Biochemist: The binder covers a largely hydrophobic surface on the Eubacteriales UPF0735 ACT domain-containing protein NT01CX_1681, formed by its N-terminal strand and nearby loops and helices.

The target is: MDKYLIINTKILPEVFGKVLQAKELLRTGKAKDITEASKIVGISRSSYYKYKDFVFSVLEGTHVQKATIGFLLSHKAGTLSRILDRIAQINGNILTINQDIPVNNAASVTITFDISNMVVELNEFLREMQEMDNVVKVSLIAME

The starting 80-residue minibinder is: SEEDEGEKVPVIVYDDEDLKNPRAVRYLKRAMKKVDEKALARWFKKVFGPELSDEELEKELKEFAKKNKELNKELKKKLQ

A model of the two together, with the target as the first chain:
């Protein structure tokens, strides 16, 4: 299980804030390469490479906005409905539902939903789904 | 361990303006449940170790960890 460090930028050397600003410029297209981004924020390319993998802005975490989850269901009709209702109840916004052909009477359903405003932690939601009746398997396929 | 070096070590950096963003606040609430103080020493040594003597490194780490612990206590209160 991954662990976190949480650090306020005011106790970090200024170079870390500039590295994070350069990352944002690259992500948004306001700088086309590392050379331009580094020049804009006032650091060397070597400082950018030195620190880029050691710090991440909290705002980078807020850009993870979608989860794709696979469900294997022993009985689809009522169970899928309960899953969709729960996603809506916790402020997930359903984007796609993909269904595979059943195998041995088990339904395989993949749901992608926006987790930007979700009021339950994703891992807690996954645990809840695994404990639900008729849910044989729950898999986190992707986070975007 | 060497497996940790290339992995996503989530050292989350925030400033006080981020606390006005509800998405950032939710993310920080989740991350606070999984904070590992032992990882701070490893991170600090990887980042600042090449630039400091062993004596300076130990002194600077101690002061940094104390400040960070106080700020995380304040953050935890603000996130309630």
């Amino acid at each position: 299980m991954d662990k976190y460090l949480i650090i306020n930028t005011k106790i970090l050397p200024e170079v870390f804030g500039k590295v994070l600003q350069a990352k944002e410029l690259l992500r948004t297209g306001k700088a086309k390469d590392i050379t331009e981004a580094s020049k804009i924020v006032g650091i060397s390319r070597s400082s950018y490479y030195k620190y880029k993998d050691f710090v991440f802005s909290v705002l980078e975490g807020t850009h993870v906005q979608k989860a794709t989850i696979g469900f294997l269901l022993s009985h689809k009709a009522g169970t899928l409905s309960r899953i969709l209702d729960r996603i809506a109840q916790i402020n997930g916004n359903i984007l796609t539902i993909n269904q595979d052909i059943p195998v041995n009477n088990a339904a395989s359903v993949t749901i992608t939903f926006d987790i930007s405003n979700m009021v339950v932690e994703l891992n807690e939601f996954l645990r809840e789904m695994q404990e639900m009746d008729n849910v044989v398997k729950v898999s986190l396929i992707a986070m975007e | 361990s060497e497996e940790d070096e290339g992995e996503k070590v989530p050292v989350i950096v925030y400033d006080d303006e981020d606390l006005k963003n509800p998405r950032a606040v939710r993310y920080l609430k989740r991350a606070m449940k999984k904070v590992d103080e032992k990882a701070l020493a490893r991170w600090f040594k990887k980042v600042f170790g090449p630039e400091l003597s062993d004596e300076e490194l130990e002194k600077e780490l101690k002061e940094f960890a104390k400040k960070n612990k106080e700020l995380n206590k304040e953050l935890k209160k603000k996130l309630q």

How do they fit together?

Structural biologist: All the complexes here are models, and the outcomes are computed from them rather than measured. The binder's strand, residues 10 to 14, forms backbone hydrogen bonds with the target's strand and with target Phe56 and Val58, while the binder's helices pack around them.

Biochemist: What does Asp36Gln do in a binder loop?

Structural biologist: It is predicted to be harmless, with no gain. Contact with target Lys3 goes, but the backbone hydrogen bond to target Tyr4 stays. Only improvements are carried forward, so the starting design stands.

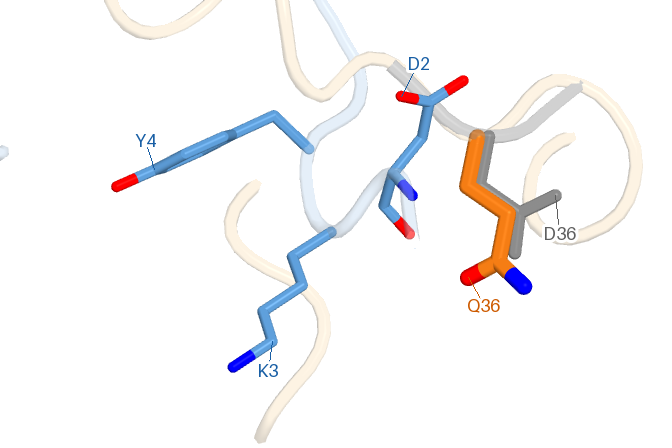
Asp36Gln, with the old side chain gray, the new one orange, and target Asp2, Lys3 and Tyr4 blue. Dashes in these pictures mark polar contacts in a single prediction; only those that persist from model to model count as bonds in the text.

Biochemist: And Arg30Lys, in the binder's second helix?

Structural biologist: Predicted affinity holds steady. The positive charge is preserved, and neither side chain consistently reaches the target.

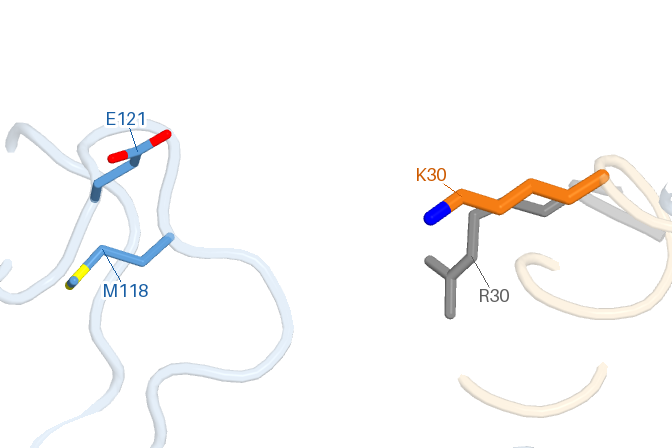
Arg30Lys, with target Met118 and Glu121.

Biochemist: What about Val13Trp in the strand, with Lys34Leu in the second helix?

Structural biologist: Predicted affinity falls sharply. Valine sits against target Thr9, Leu12, Leu20 and Val55; tryptophan leaves Thr9 and adds Ile7, Phe16 and Phe56. Binder Leu34 keeps lysine's contacts with target Tyr4. Crowding by the large ring is plausible, though this variant cannot separate the substitutions.

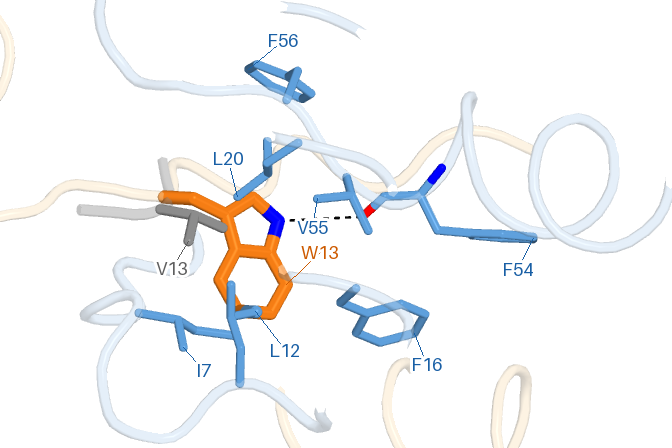
Val13Trp, with target Ile7, Leu12, Phe16, Leu20 and Val55.

Biochemist: How does Asp16Arg fare in the first helix?

Structural biologist: The calculation is indifferent. A hydrogen bond to target Asn8 and a salt bridge to target Lys10 disappear, suggesting that they contribute little.

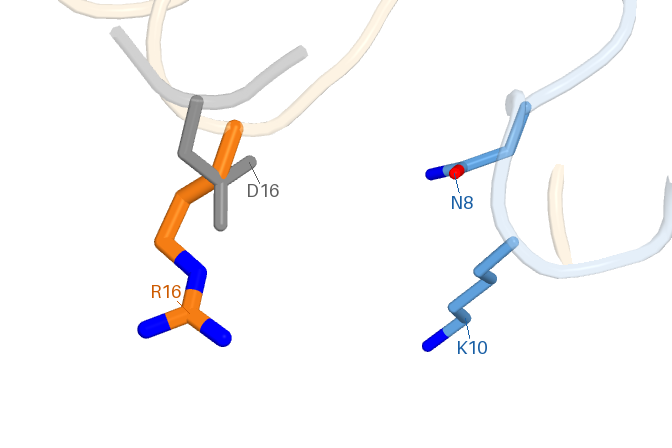
Asp16Arg, with target Asn8 and Lys10.

Biochemist: And Ile12Trp, in the strand?

Structural biologist: It is predicted to be harmless. Tryptophan keeps the backbone pairing and contact with target Tyr4, exchanging target Val58 for Phe56, Ser57 and Gly61. There seems to be room for bulk here, but no reward.

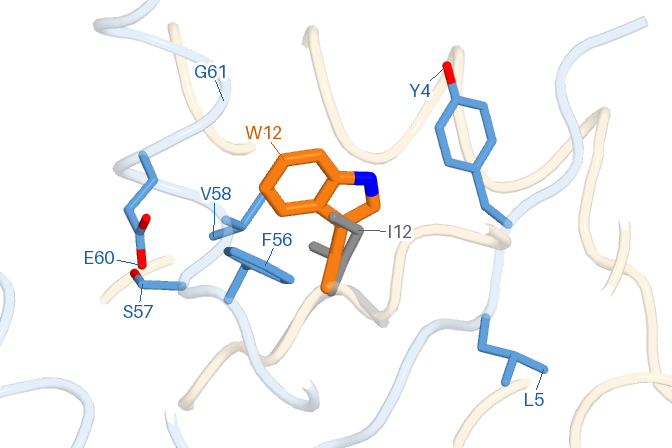
Ile12Trp, with target Tyr4, Phe56, Ser57, Val58 and Gly61.

Biochemist: What of Phe48Arg and Ala65Met, in the third and fourth helices?

Structural biologist: Predicted affinity hardly moves. Arginine gives up phenylalanine's packing against target Pro13 and Phe16, and neither residue at binder position 65 engages the target. New contacts, including binder Trp43 with target Pro13, may compensate.

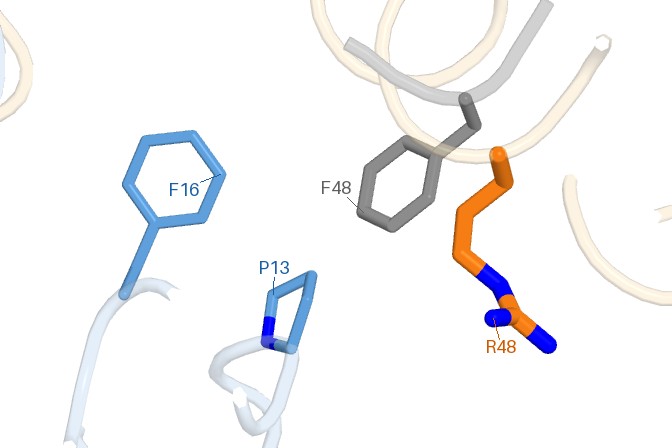
Phe48Arg, with target Pro13 and Phe16.

Biochemist: And Val13Leu with Val47Trp, in the strand and third helix?

Structural biologist: The pair is disfavored by the calculation. Leucine adds target Ile7 and Phe16 to valine's contacts, while tryptophan trades target Phe16 for Lys50. Either could be responsible, but both variants that enlarge binder position 13 fare worse, suggesting limited space.

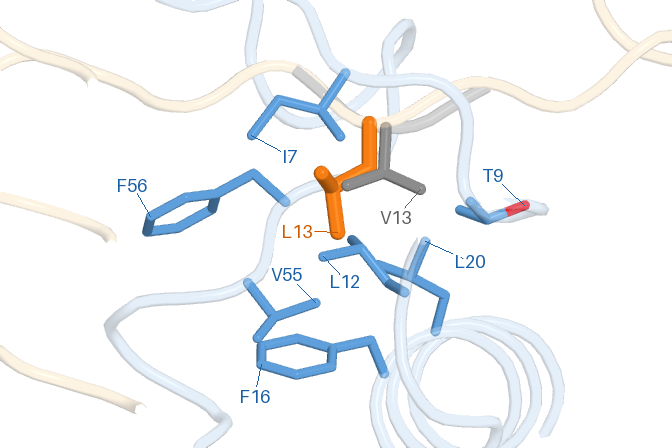
Val13Leu, with target Ile7, Leu12, Phe16, Leu20 and Val55.

Biochemist: What happens with Lys8Pro and Pro10Thr, where a loop enters the binder's strand?

Structural biologist: Predicted affinity rises, making this the best design so far. Binder Pro8 grazes target Lys3, where lysine had no lasting contact. Binder Thr10 keeps the backbone bond to target Leu5 and adds pairing with Lys3. Unlike proline, threonine has a backbone NH to donate, so extended strand pairing may explain the gain, although neither substitution is tested alone.

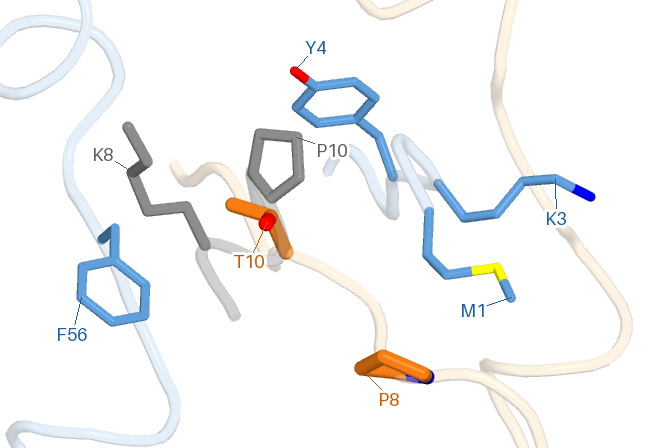
Pro10Thr and Lys8Pro, with target Met1, Lys3, Tyr4 and Phe56.

Biochemist: From there, what about Pro8Leu with Phe64Asn, in the loop and fourth helix?

Structural biologist: Together they are predicted to be harmful. Leucine reaches target Phe54, but asparagine only brushes target Ile11, where phenylalanine covered Ile7, Ile11 and Leu12. Losing that hydrophobic cover is a likely cause, though removing proline may also matter.

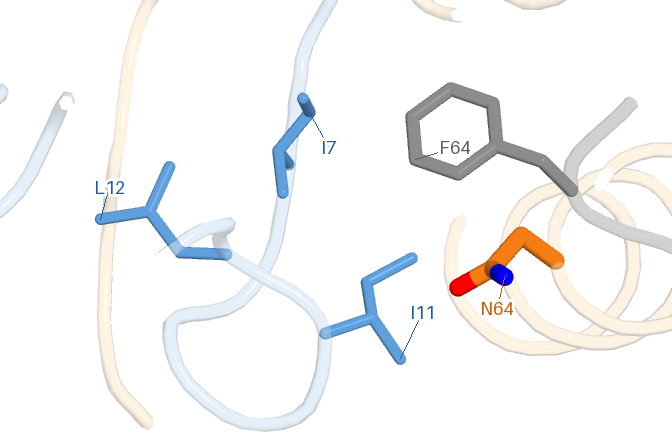
Phe64Asn, with target Ile7, Ile11 and Leu12.

Biochemist: And Lys34Asn, at the end of the second helix?

Structural biologist: It is neutral in the calculation. Contact shifts from target Asp2 to Met1, while packing and backbone bonding with target Tyr4 persist.

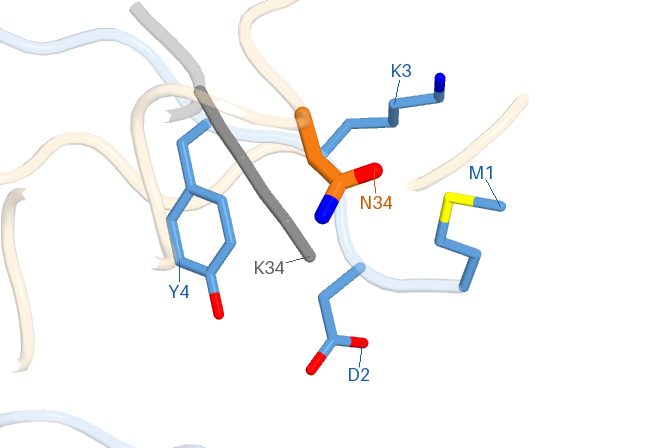
Lys34Asn, with target Met1, Asp2, Lys3 and Tyr4.

Biochemist: What about Lys34Arg?

Structural biologist: Predicted affinity stays level. Arginine retains the charge and the hold on target Tyr4, but loses contact with target Asp2.

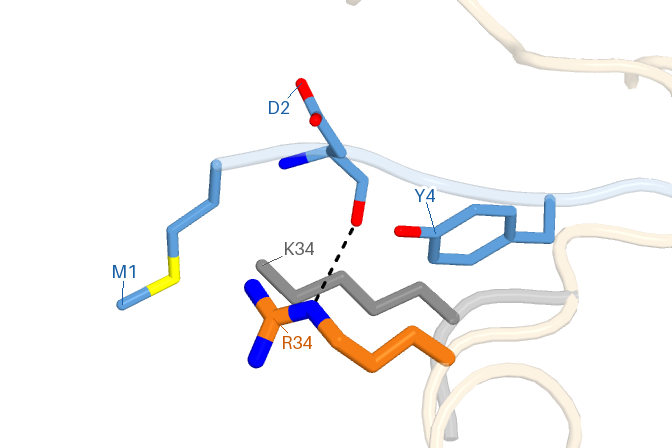
Lys34Arg, with target Met1, Asp2 and Tyr4.

Biochemist: How do Phe48Ser and Glu51Gln fare in the third helix?

Structural biologist: They are predicted to be harmless. Serine loses target Pro13 and Phe16, and glutamine loses the salt bridge to target Lys50 and hydrogen bond to Tyr51. This patch appears dispensable, although contacts also shift elsewhere.

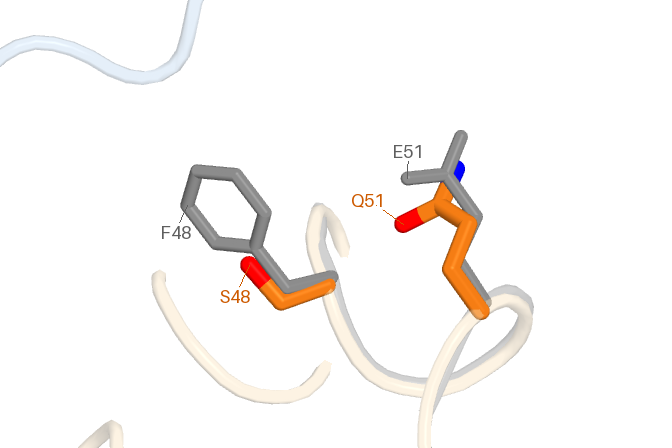
Glu51Gln and Phe48Ser, with no target residue near enough to be drawn.

Biochemist: And Lys34Gln?

Structural biologist: There is no appreciable predicted change. Like asparagine, glutamine swaps target Asp2 for Met1 and keeps Tyr4. The backbone bond may matter more here than the side chain.

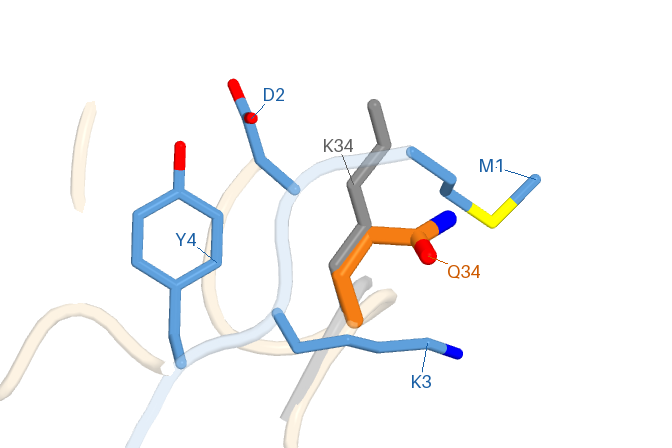
Lys34Gln, with target Met1, Asp2, Lys3 and Tyr4.

Biochemist: What does Asp15Glu do, in the loop after the strand?

Structural biologist: Predicted affinity is much the same. Aspartate skims target Asn8 and Thr9; the longer glutamate rests against Thr9 without evident benefit.

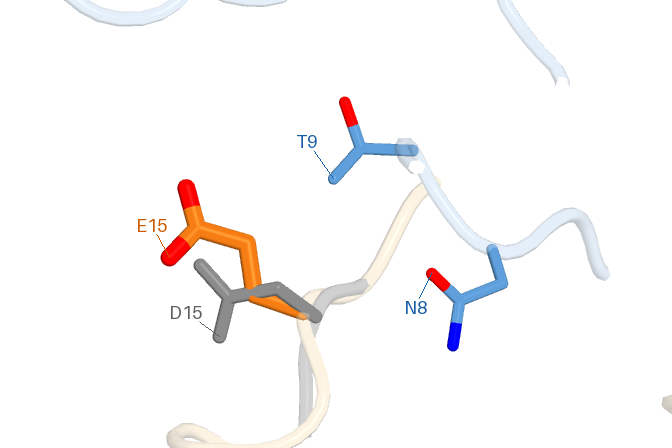
Asp15Glu, with target Asn8 and Thr9.

Biochemist: And Tyr14Leu, in the strand?

Structural biologist: The calculation treats it as harmless. Leucine loses packing against target Ile6, Ile7 and Asn8, and the hydrogen bond to Asn8. It still touches target Val58 and keeps backbone bonds to Ile7 and Thr9, which may suffice.

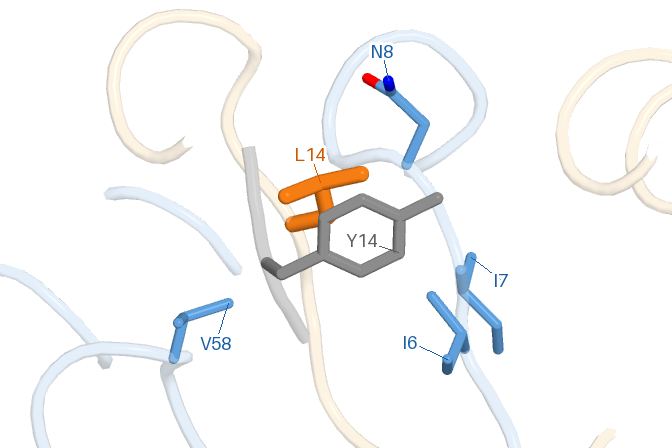
Tyr14Leu, with target Ile6, Ile7, Asn8 and Val58.

Biochemist: What about Tyr27Phe, in the second helix?

Structural biologist: It is favored by the calculation and joins the best design so far. The ring keeps target Tyr4 and Gly61 and exchanges Val58 for Thr62. Without a hydroxyl needing water or a bonding partner, it may settle more easily against this surface.

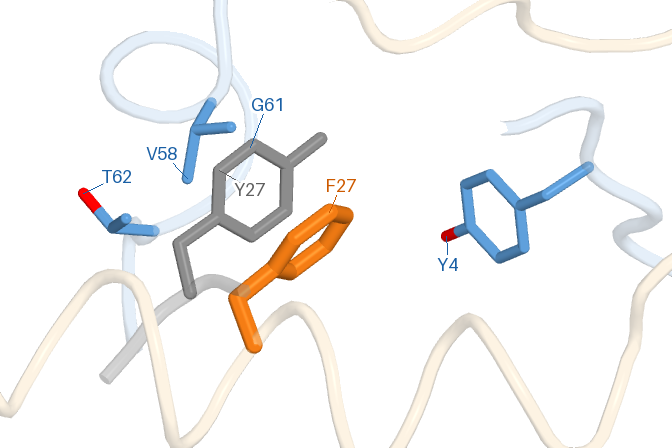
Tyr27Phe, with target Tyr4, Val58, Gly61 and Thr62.

Biochemist: And Ala24Lys, one helical turn away?

Structural biologist: It is predicted to be helpful and is carried forward. Both residues touch target Val58, and small gains and losses occur elsewhere, so the contacts do not clearly explain the improvement.

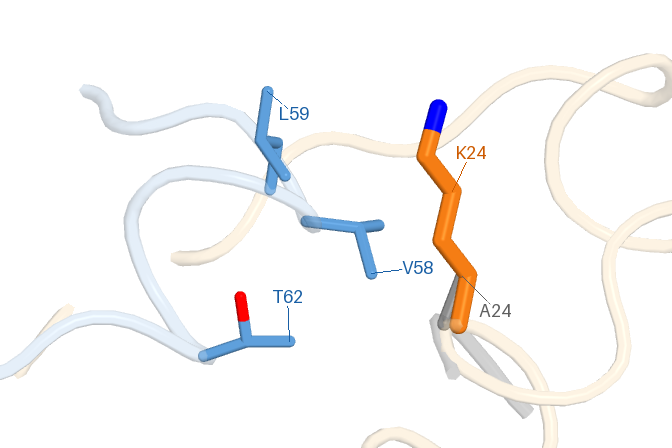
Ala24Lys, with target Val58, Leu59 and Thr62.

Biochemist: What does Phe27His do?

Structural biologist: Predicted affinity is about the same, so phenylalanine stays. Histidine leaves target Tyr4 and Gly61, keeps Thr62 and gains Leu59. A more polar ring is apparently tolerated, so hydrophobicity alone seems not to explain this position.

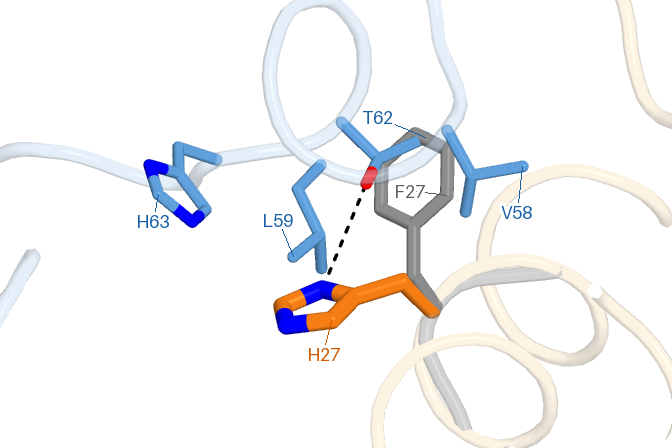
Phe27His, with target Val58, Leu59, Thr62 and His63.

Biochemist: Which design is best overall?

Structural biologist: The one carrying Lys8Pro, Pro10Thr, Ala24Lys and Tyr27Phe. The calculation favors it over the start by a large margin, and its interface is modelled with confidence.

Its sequence is: SEEDEGEPVTVIVYDDEDLKNPRKVRFLKRAMKKVDEKALARWFKKVFGPELSDEELEKELKEFAKKNKELNKELKKKLQ

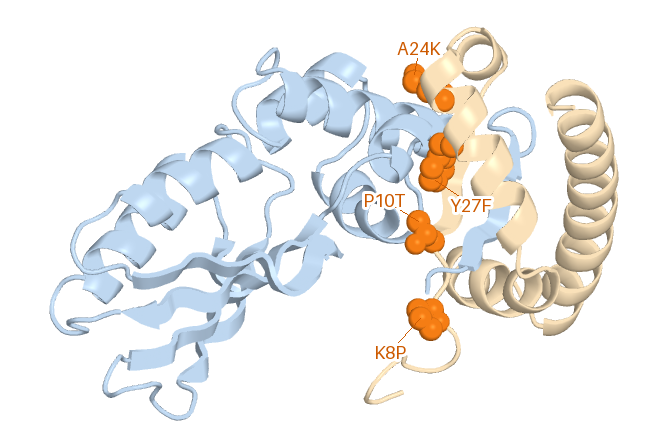
The whole final complex, with the target pale blue, the binder pale orange and the substituted side chains as orange spheres.

Biochemist: So what does this target want from a binder?

Structural biologist: The predictions favor a binder strand at positions 10 to 14 that pairs along the target's strand as far as target Lys3, with proline at binder position 8 and threonine at 10 as the favored combination. Compact valine appears to suit position 13, whereas 12 and 14 accept other hydrophobic side chains.

Around that strand, the favored models keep hydrophobic cover: binder Leu28 and Met32 on target Ile6, and binder Leu40 and Trp43 on target Leu5, though none of these is varied. They also keep binder Val47 against target Phe16, Tyr51 and Phe54, and binder Phe64 against target Ile7, Ile11 and Leu12. Facing the target helix from Val58 to Thr62, they favor lysine at binder position 24 and phenylalanine at 27, with histidine comparable.

The salt bridges from binder positions 16 and 51 and the ring at 48 look optional, and position 34 accepts several polar side chains. The predictions argue against enlarging binder Val13 or Val47, or making Phe64 small and polar, although each warning rests on paired substitutions.